The target is a type II toxin-antitoxin system RelE/ParE family toxin from Clostridia.

Target sequence: MDELQIVYTTEAMQDILAISDYYFDKVGESAALRAVDALQNHIDKLMRFPRMGEEHPDEYLKALNFRKLVHDNHIVIYRVDTEKVIIERIVWASSNYPELFQQGTPAL

Starting nanobody, numbered sequentially along the chain: EVQLVESGGGLVQPGRSLTLSCAASGFTFRRYWMGWYRQAPGKQRELVAAIRHKIILYADSVKGRFTISRDNAKNSIYLQMNSLRPEDTALYYCAALERYQGIEYWGQGTQVTVSS

A model of the two together, with the target as the first chain:
Amino acid sequence: MDELQIVYTTEAMQDILAISDYYFDKVGESAALRAVDALQNHIDKLMRFPRMGEEHPDEYLKALNFRKLVHDNHIVIYRVDTEKVIIERIVWASSNYPELFQQGTPAL
Amino acid sequence: EVQLVESGGGLVQPGRSLTLSCAASGFTFRRYWMGWYRQAPGKQRELVAAIRHKIILYADSVKGRFTISRDNAKNSIYLQMNSLRPEDTALYYCAALERYQGIEYWGQGTQVTVSS
């Protein structure tokens, strides 16, 4: 079985917490569970298809070999290592997320 | 008054196990992300494990070795730490967080030291 390990950074785990809290607050517990489940299921496909997301168009992120996977209103920023898929951040598609990787102050 | 009280830390040899406990009071327990963070000397505090309802998250460095669990009747969370390594040495904090609205409560921490 040729599957890579999915690894979440601390920042990506905290992004998931924030997404869950948003849907819980705006809709309810069931919506938060469904949103997180759907997101994680989509990310899990990277275990077999690590390059299904596109190379990131931002020049700085592309130089770091970052890829993006679009999921609903969110973008999963990740990179592929030899045996791992590393989930770096999960951001709102409408945000100025490239600044998060420029040593900037997080907007989160 | 909100309180989070950690216990179970100590000095252990590599490869051994510890269980941390966190007793929570003064708030609606199930509403929050409950979790364990750790901070080693000279390092940033990092999320180790978090739980909310059926959603559980682990840091990569502990996945497969640590298990977070929750007992709603005792208003407590636990961290079972197996196969401990020297790099797990840190002050471990219990936290209750709602990250979107910025609500957070923190315990005082319990020291885990893994050394020969």

All structures and outcomes below are computed predictions, and none has been confirmed by experiment.

## Round 1: Glu98 to Asp

Changing glutamate 98 to aspartate in the binder's CDR3 is predicted to be tolerated, with no real gain or loss. Neither version can be placed reliably on the target, so there are no contacts to compare. The mutation shortens the side chain and keeps its negative charge. The starting design remains the running best.

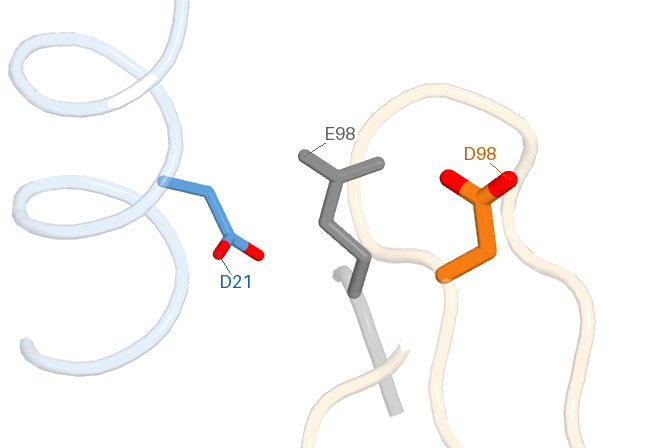
Glutamate 98 to aspartate near target Asp21, with the old side chain in gray, the new one in orange and the target residue in blue. Dashes in these pictures mark polar contacts in a single prediction; the discussion ignores those that don't recur across predictions.

## Round 2: Arg99 to Leu

Arginine 99 to leucine, also in CDR3, is predicted to be strongly advantageous. The previously uncertain complex now has a well-defined arrangement: Leu99 rests against Gln14, Leu17 and Ala18 of a target helix, and its backbone forms a hydrogen bond with target Asp21. A compact hydrophobic side chain probably suits this largely nonpolar patch better than a long, charged one. This variant becomes the running best.

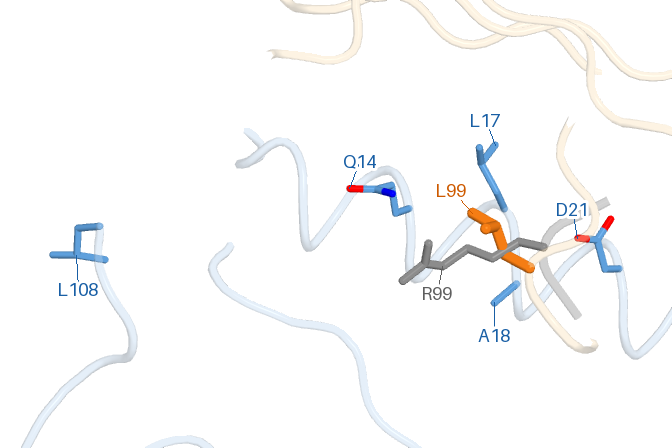
Arginine 99 to leucine, with target Gln14, Leu17, Ala18 and Asp21.

## Round 3: Tyr100 to Asn

At the next CDR3 position, tyrosine 100 to asparagine is predicted to be tolerated. The tyrosine lies against target Asp21 and Tyr22, whereas asparagine only grazes these and Ala18. Elsewhere, binder Lys54 gains contact and a backbone hydrogen bond with target Glu29, while binder Trp33, His53 and Glu98 lose contact with target Ser20, Glu29 and Asp21, respectively. These shifts may roughly cancel. The running best keeps Tyr100.

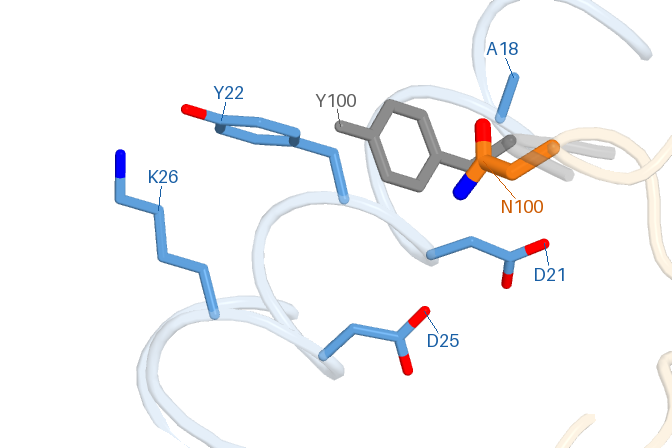
Tyrosine 100 to asparagine, with target Ala18, Asp21, Tyr22, Asp25 and Lys26.

## Round 4: Leu57 to Asn

The prediction for leucine 57 to asparagine, in CDR2, is severely damaging. In the running best, the leucine meets target Ile16 and Leu17, but the variant has no reliable placement. A polar amide is probably a poor partner for these hydrocarbon side chains, which offer it no hydrogen bonds. Leu57 stays.

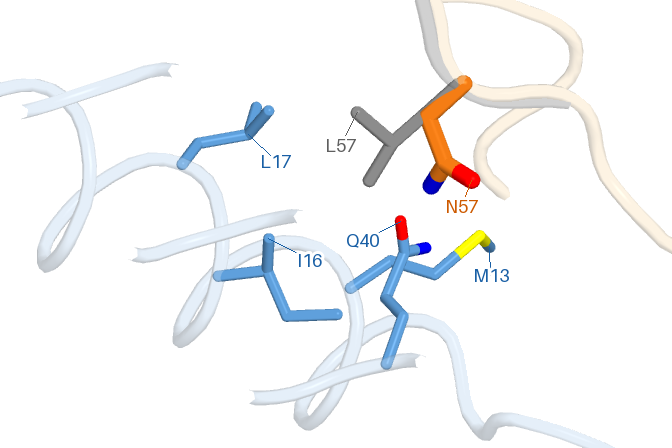
Leucine 57 to asparagine, overlaid on the earlier design's pose, with target Met13, Ile16, Leu17 and Gln40.

## Round 5: Leu99 to Gly

Mutating leucine 99 to glycine in CDR3 is predicted to be highly damaging. Glycine has no side chain to cover target Gln14, Leu17 and Ala18, and the binder's position becomes uncertain again. Together with round 2, this suggests that leucine contributes through its own nonpolar bulk, and that simply removing arginine is not enough. Leu99 is retained.

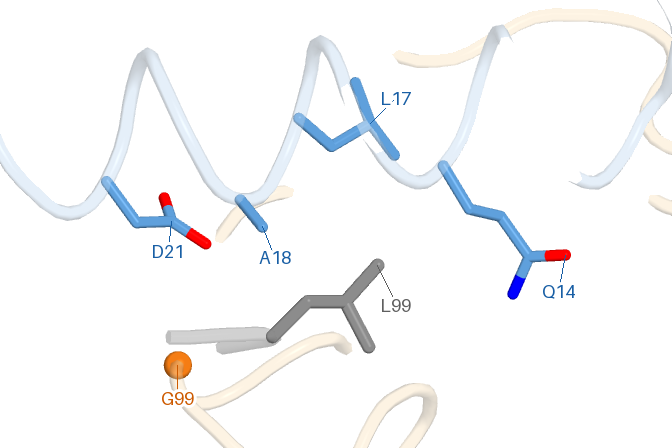
Leucine 99 to glycine, superimposed on the earlier design's pose, with target Gln14, Leu17, Ala18 and Asp21.

## Round 6: Ile55 to Asn

In CDR2, isoleucine 55 to asparagine is predicted to be tolerated. Isoleucine contacts target Ala32 and Leu33. Asparagine stays against Leu33 and forms a hydrogen bond with target Ser20, while binder Arg52 adds contact with target Asp21. The new polar interaction may compensate for the lost nonpolar one, but with no net gain the running best is unchanged.

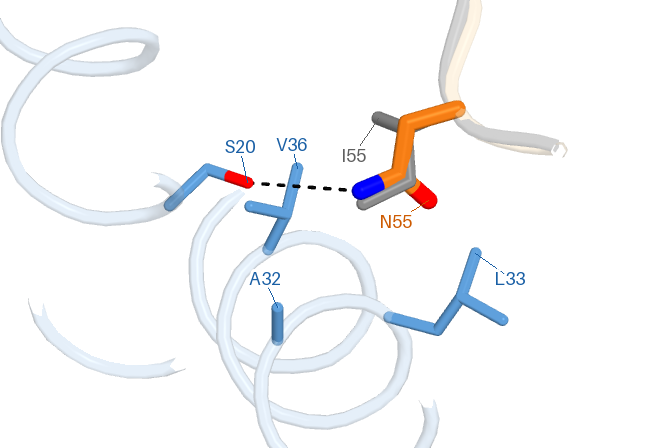
Isoleucine 55 to asparagine, with target Ser20, Ala32, Leu33 and Val36.

## Round 7: Ala59 to Val

Alanine 59 to valine, in CDR2, comes out as neutral in the prediction. Either residue only brushes target Met13, so the extra methyl groups appear to find little to engage at this edge of the interface. The mutation is not carried forward.

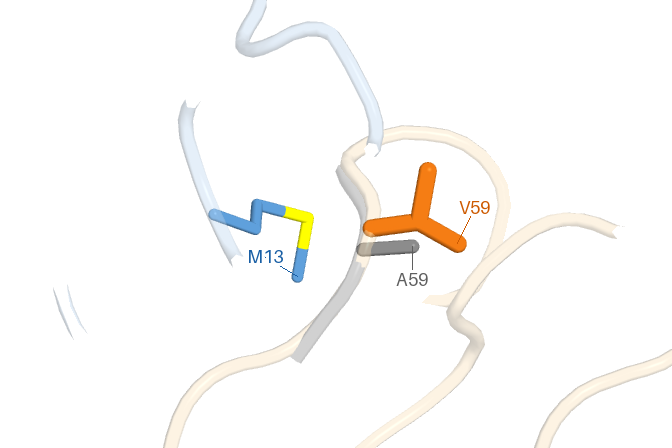
Alanine 59 to valine beside target Met13.

## Round 8: Arg52 to Met

A severely damaging effect is predicted for arginine 52 to methionine in CDR2. The arginine forms salt bridges with target Asp21 and Asp25 and leans against Phe24. With methionine, no dependable arrangement emerges. Methionine is also long and flexible but carries no charge, which suggests that pairing with the target's acidic patch is what matters. Arg52 stays.

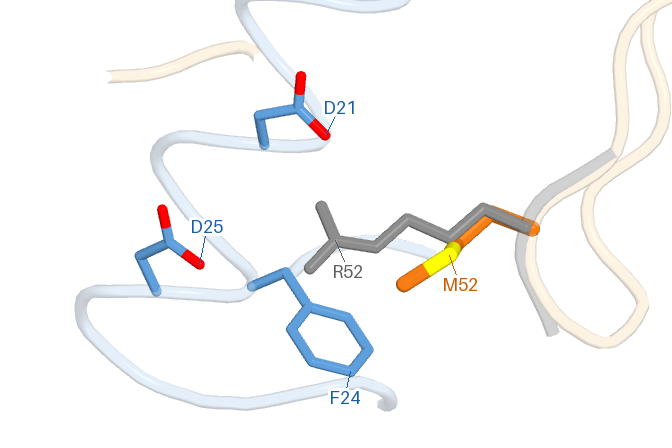
Arginine 52 to methionine, overlaid on the earlier design's pose, with target Asp21, Phe24 and Asp25.

## Round 9: Ala50 to Phe

Changing alanine 50 to phenylalanine in CDR2 is predicted to be strongly damaging. The alanine's methyl group sits against target Leu17, and the variant cannot be positioned with confidence. Both side chains are nonpolar, so size is the likely problem: an aromatic ring may not fit where a methyl already reaches the target. The running best keeps Ala50.

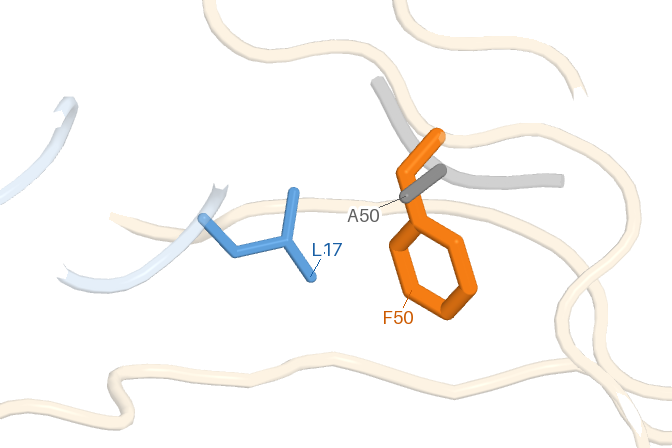
Alanine 50 to phenylalanine beside target Leu17.

## Round 10: Trp33 to Met

Tryptophan 33 to methionine, in CDR1, is predicted to be damaging. The tryptophan covers target Leu17 and Ser20, with hydrogen bonds to Asp21 and the backbone of Leu17. Methionine retains only the nonpolar contact with Leu17, and binder Tyr100 also loses its packing against target Asp21. The indole ring seems to supply a combination of broad surface and hydrogen bonding that methionine cannot match. Trp33 is retained.

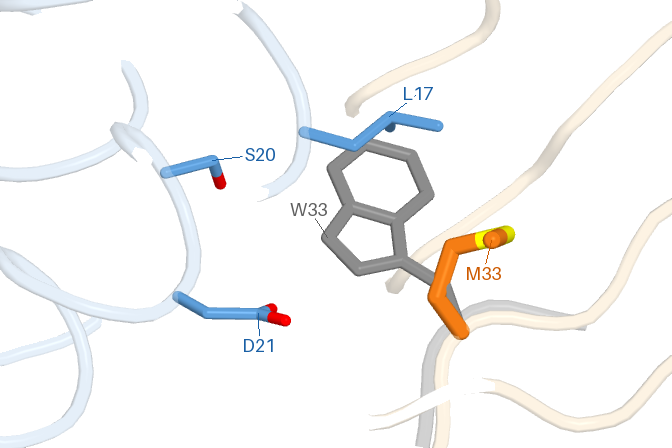
Tryptophan 33 to methionine, with target Leu17, Ser20 and Asp21.

## Round 11: His53 to Ile

The CDR2 mutation histidine 53 to isoleucine is predicted to be tolerated. Both side chains touch target Phe24 and Glu29, so the imidazole ring does not appear necessary for those contacts. Isoleucine adds no new interaction, and the running best stays as it is.

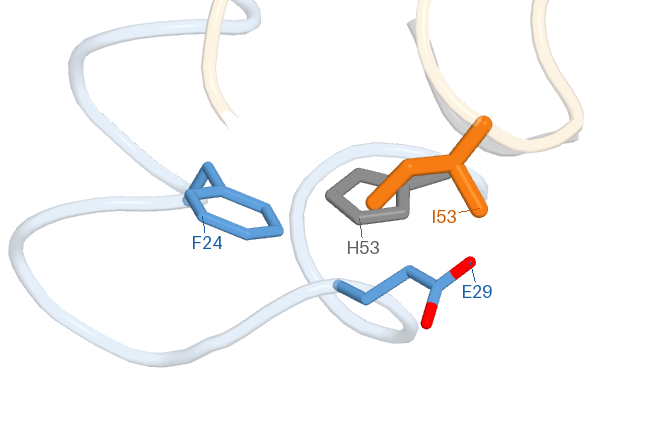
Histidine 53 to isoleucine, with target Phe24 and Glu29.

## Round 12: Leu57 to Phe

For leucine 57 to phenylalanine in CDR2, the predicted effect is damaging. The binder adopts a different orientation, in which residue 57 leaves target Ile16 and Leu17 for Thr9, Thr10 and Met13. Read alongside round 4, this suggests that the original site needs both hydrophobic character and a size or shape close to leucine's. Leu57 stays.

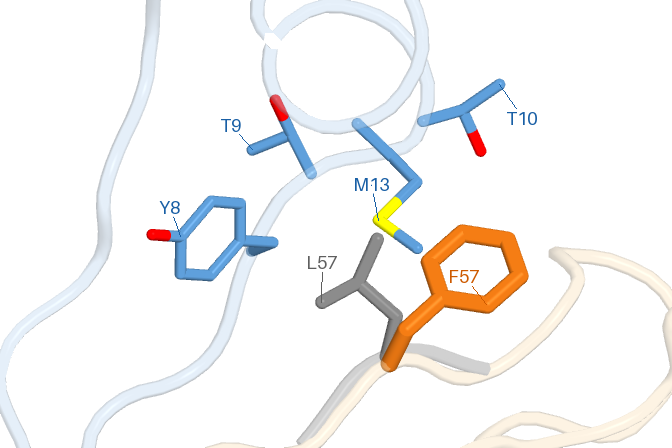
Leucine 57 to phenylalanine, with the old binder overlaid on the new pose beside target Tyr8, Thr9, Thr10 and Met13.

## Round 13: Tyr100 to Met

Mutating tyrosine 100 to methionine in CDR3 is predicted to be damaging. Methionine still contacts target Asp21 and Tyr22, but its neighbours loosen their hold on Asp21: binder Glu98 loses its contact and Leu99 its backbone hydrogen bond. A new backbone hydrogen bond between binder Lys54 and target Glu29 apparently does not compensate. The cost may lie in how the loop sits, and the mutation is dropped.

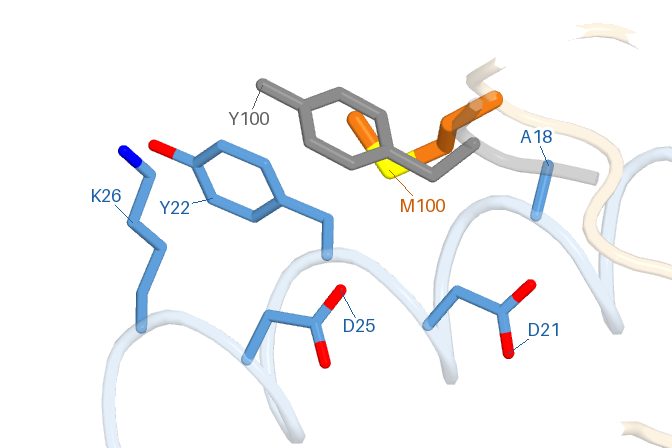
Tyrosine 100 to methionine, with target Ala18, Asp21, Tyr22, Asp25 and Lys26.

## Round 14: His53 to Ser

In CDR2, histidine 53 to serine is predicted to be advantageous. Serine preserves the contacts with target Phe24 and Glu29 and adds a hydrogen bond to Glu29. Binder Gln101 also gains a hydrogen bond to target Asp25. Neither histidine nor isoleucine makes the bond to Glu29, so the added polar interactions plausibly explain the gain. Ser53 joins Leu99 in the running best.

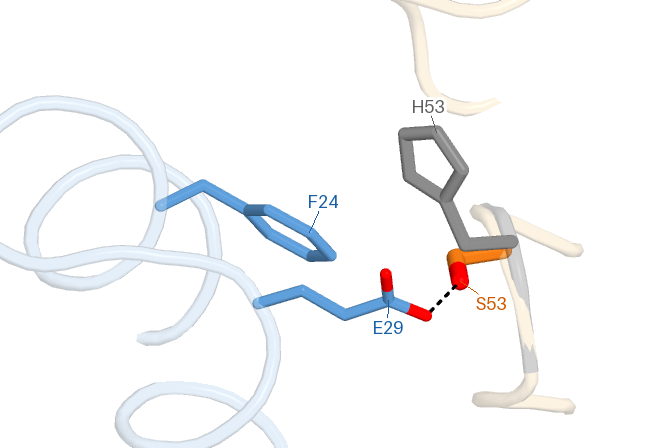
Histidine 53 to serine, with target Phe24 and Glu29.

## Round 15: Tyr58 to Ile

Tyrosine 58 to isoleucine, in CDR2, has a damaging predicted effect. Both residues make only glancing contact with target Met13, so the contacts do not explain the result. The running best keeps Tyr58.

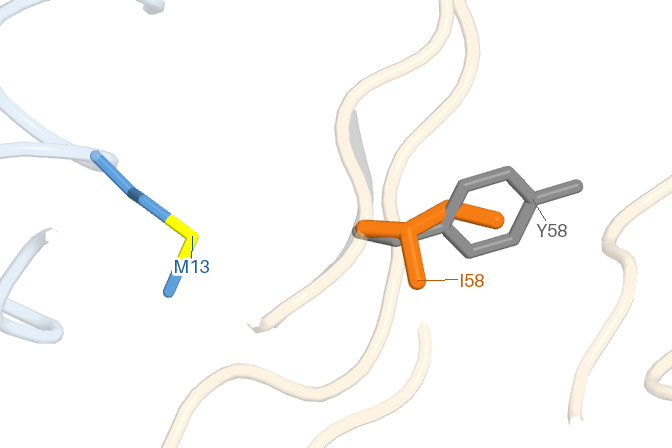
Tyrosine 58 to isoleucine beside target Met13.

## Round 16: Glu98 to Arg

Changing glutamate 98 to arginine in CDR3 is predicted to be advantageous. Glutamate holds a negative charge close to target Asp21 and Asp25, whereas arginine forms a salt bridge with Asp25. Binder Trp33 also gains a hydrogen bond to target Ser20, binder Leu47 gains contact with target Thr10, and binder Tyr100 trades target Lys26 for Ala18.

Turning repulsion into attraction is the likely cause. That would fit the lack of change with aspartate in round 1, although the complex there is too uncertain to say much. Arg98 enters the running best.

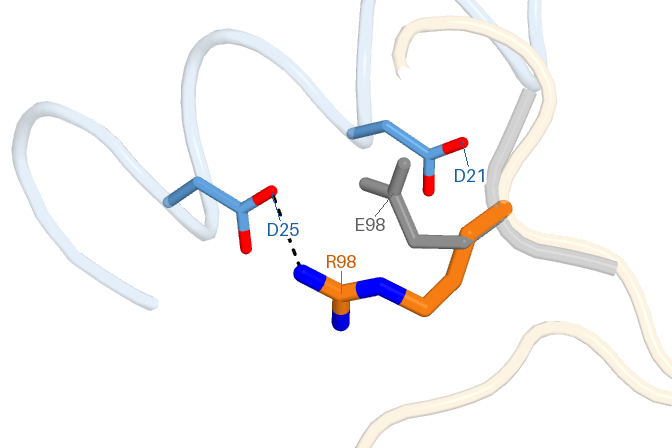
Glutamate 98 to arginine, with target Asp21 and Asp25.

## Round 17: Tyr100 to Phe

The CDR3 mutation tyrosine 100 to phenylalanine is predicted to be damaging. Contacts with target Ala18, Asp21 and Tyr22 persist, as does the backbone hydrogen bond to Asp21, so they offer no explanation. Only the hydroxyl is removed. Since asparagine is tolerated here and methionine is not, a polar side-chain tip may matter. Tyr100 stays.

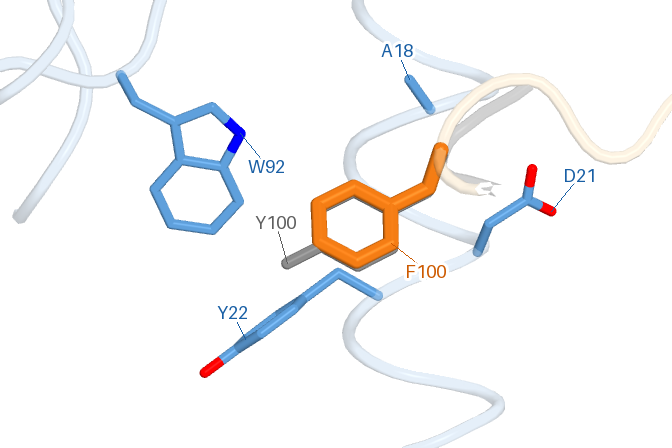
Tyrosine 100 to phenylalanine, with target Ala18, Asp21, Tyr22 and Trp92.

## Round 18: Tyr58 to His

Tyrosine 58 to histidine, in CDR2, is predicted to be tolerated. Like tyrosine, histidine only skims target Met13. Both have a flat ring with a polar group, which isoleucine lacks, so the preference may concern the binder's own local structure. The running best is unchanged.

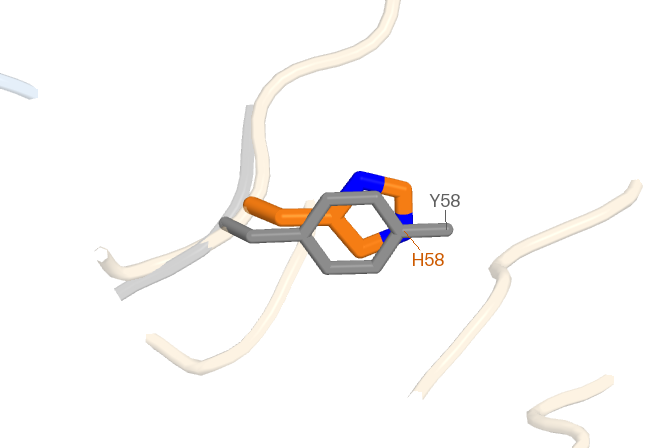
Tyrosine 58 to histidine, with no target residue near enough to be drawn.

## Round 19: Trp33 to Lys

In CDR1, tryptophan 33 to lysine is predicted to be damaging. Lysine forms a salt bridge with target Asp21 but gives up tryptophan's contacts with Leu17 and Ser20, including the hydrogen bond to Ser20. Binder Arg52 gains a salt bridge to target Asp25, and binder Lys54 shifts from target Leu33 to Glu29. Meanwhile, binder Tyr37 and Ile55 lose their packing against target Gln14 and Val36, respectively. As with methionine, losing the broad ring seems costly, even with extra charge pairing. Trp33 is retained.

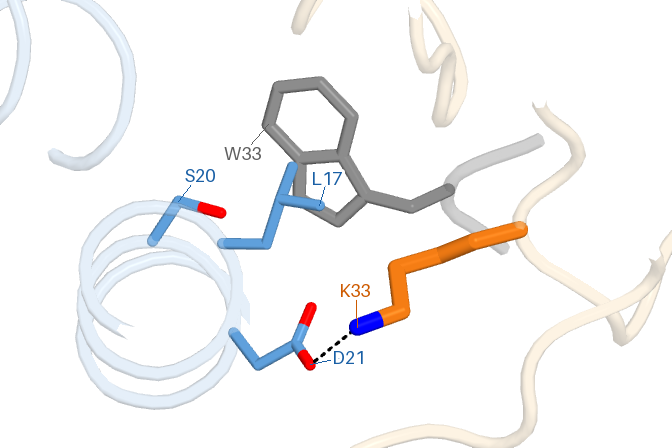
Tryptophan 33 to lysine, with target Leu17, Ser20 and Asp21.

## The final design and what the target favors

The best design overall is the round 16 variant, which combines arginine 99 to leucine, histidine 53 to serine and glutamate 98 to arginine. It ranks far above the start, and its interface is predicted with confidence.

Final sequence: EVQLVESGGGLVQPGRSLTLSCAASGFTFRRYWMGWYRQAPGKQRELVAAIRSKIILYADSVKGRFTISRDNAKNSIYLQMNSLRPEDTALYYCAALRLYQGIEYWGQGTQVTVSS

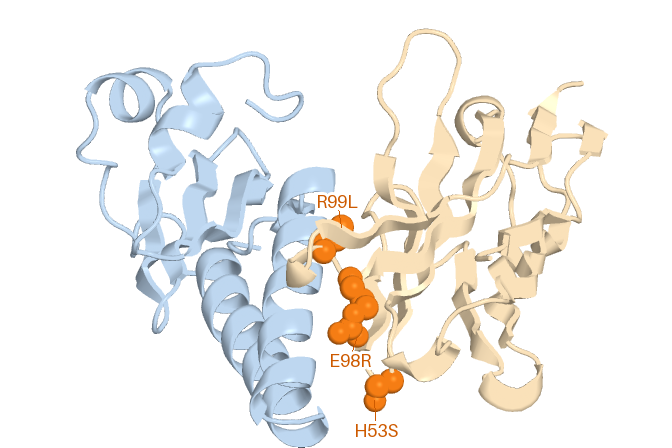
The whole final complex, with the target in pale blue, the binder in pale orange and the side chains that differ from the start as orange spheres.

The predictions favor closely fitted nonpolar side chains along the target helix from Met13 to Ala18. On the binder, that means leucine at 99 and 57, a small alanine at 50, and tryptophan at 33, which also forms a hydrogen bond with target Ser20. Binder framework residues Tyr37, Leu47 and Asp60 extend the interface, though no round tests them.

Around the target's acidic Asp21, Asp25 and Glu29, the predictions favor positive charges and hydrogen bond donors: arginine at binder positions 52 and 98, and serine at 53. Position 100 does best with a polar tip and position 58 with a ring, for less certain reasons, while 55 and 59 accept the substitutions tried.

The choices predicted to be unfavorable in the binder are arginine or glycine at 99, a bulky ring at 50 or 57, a polar amide at 57, an acid at 98, loss of the charge at 52, and a flexible chain in place of Trp33, even one that gains a salt bridge.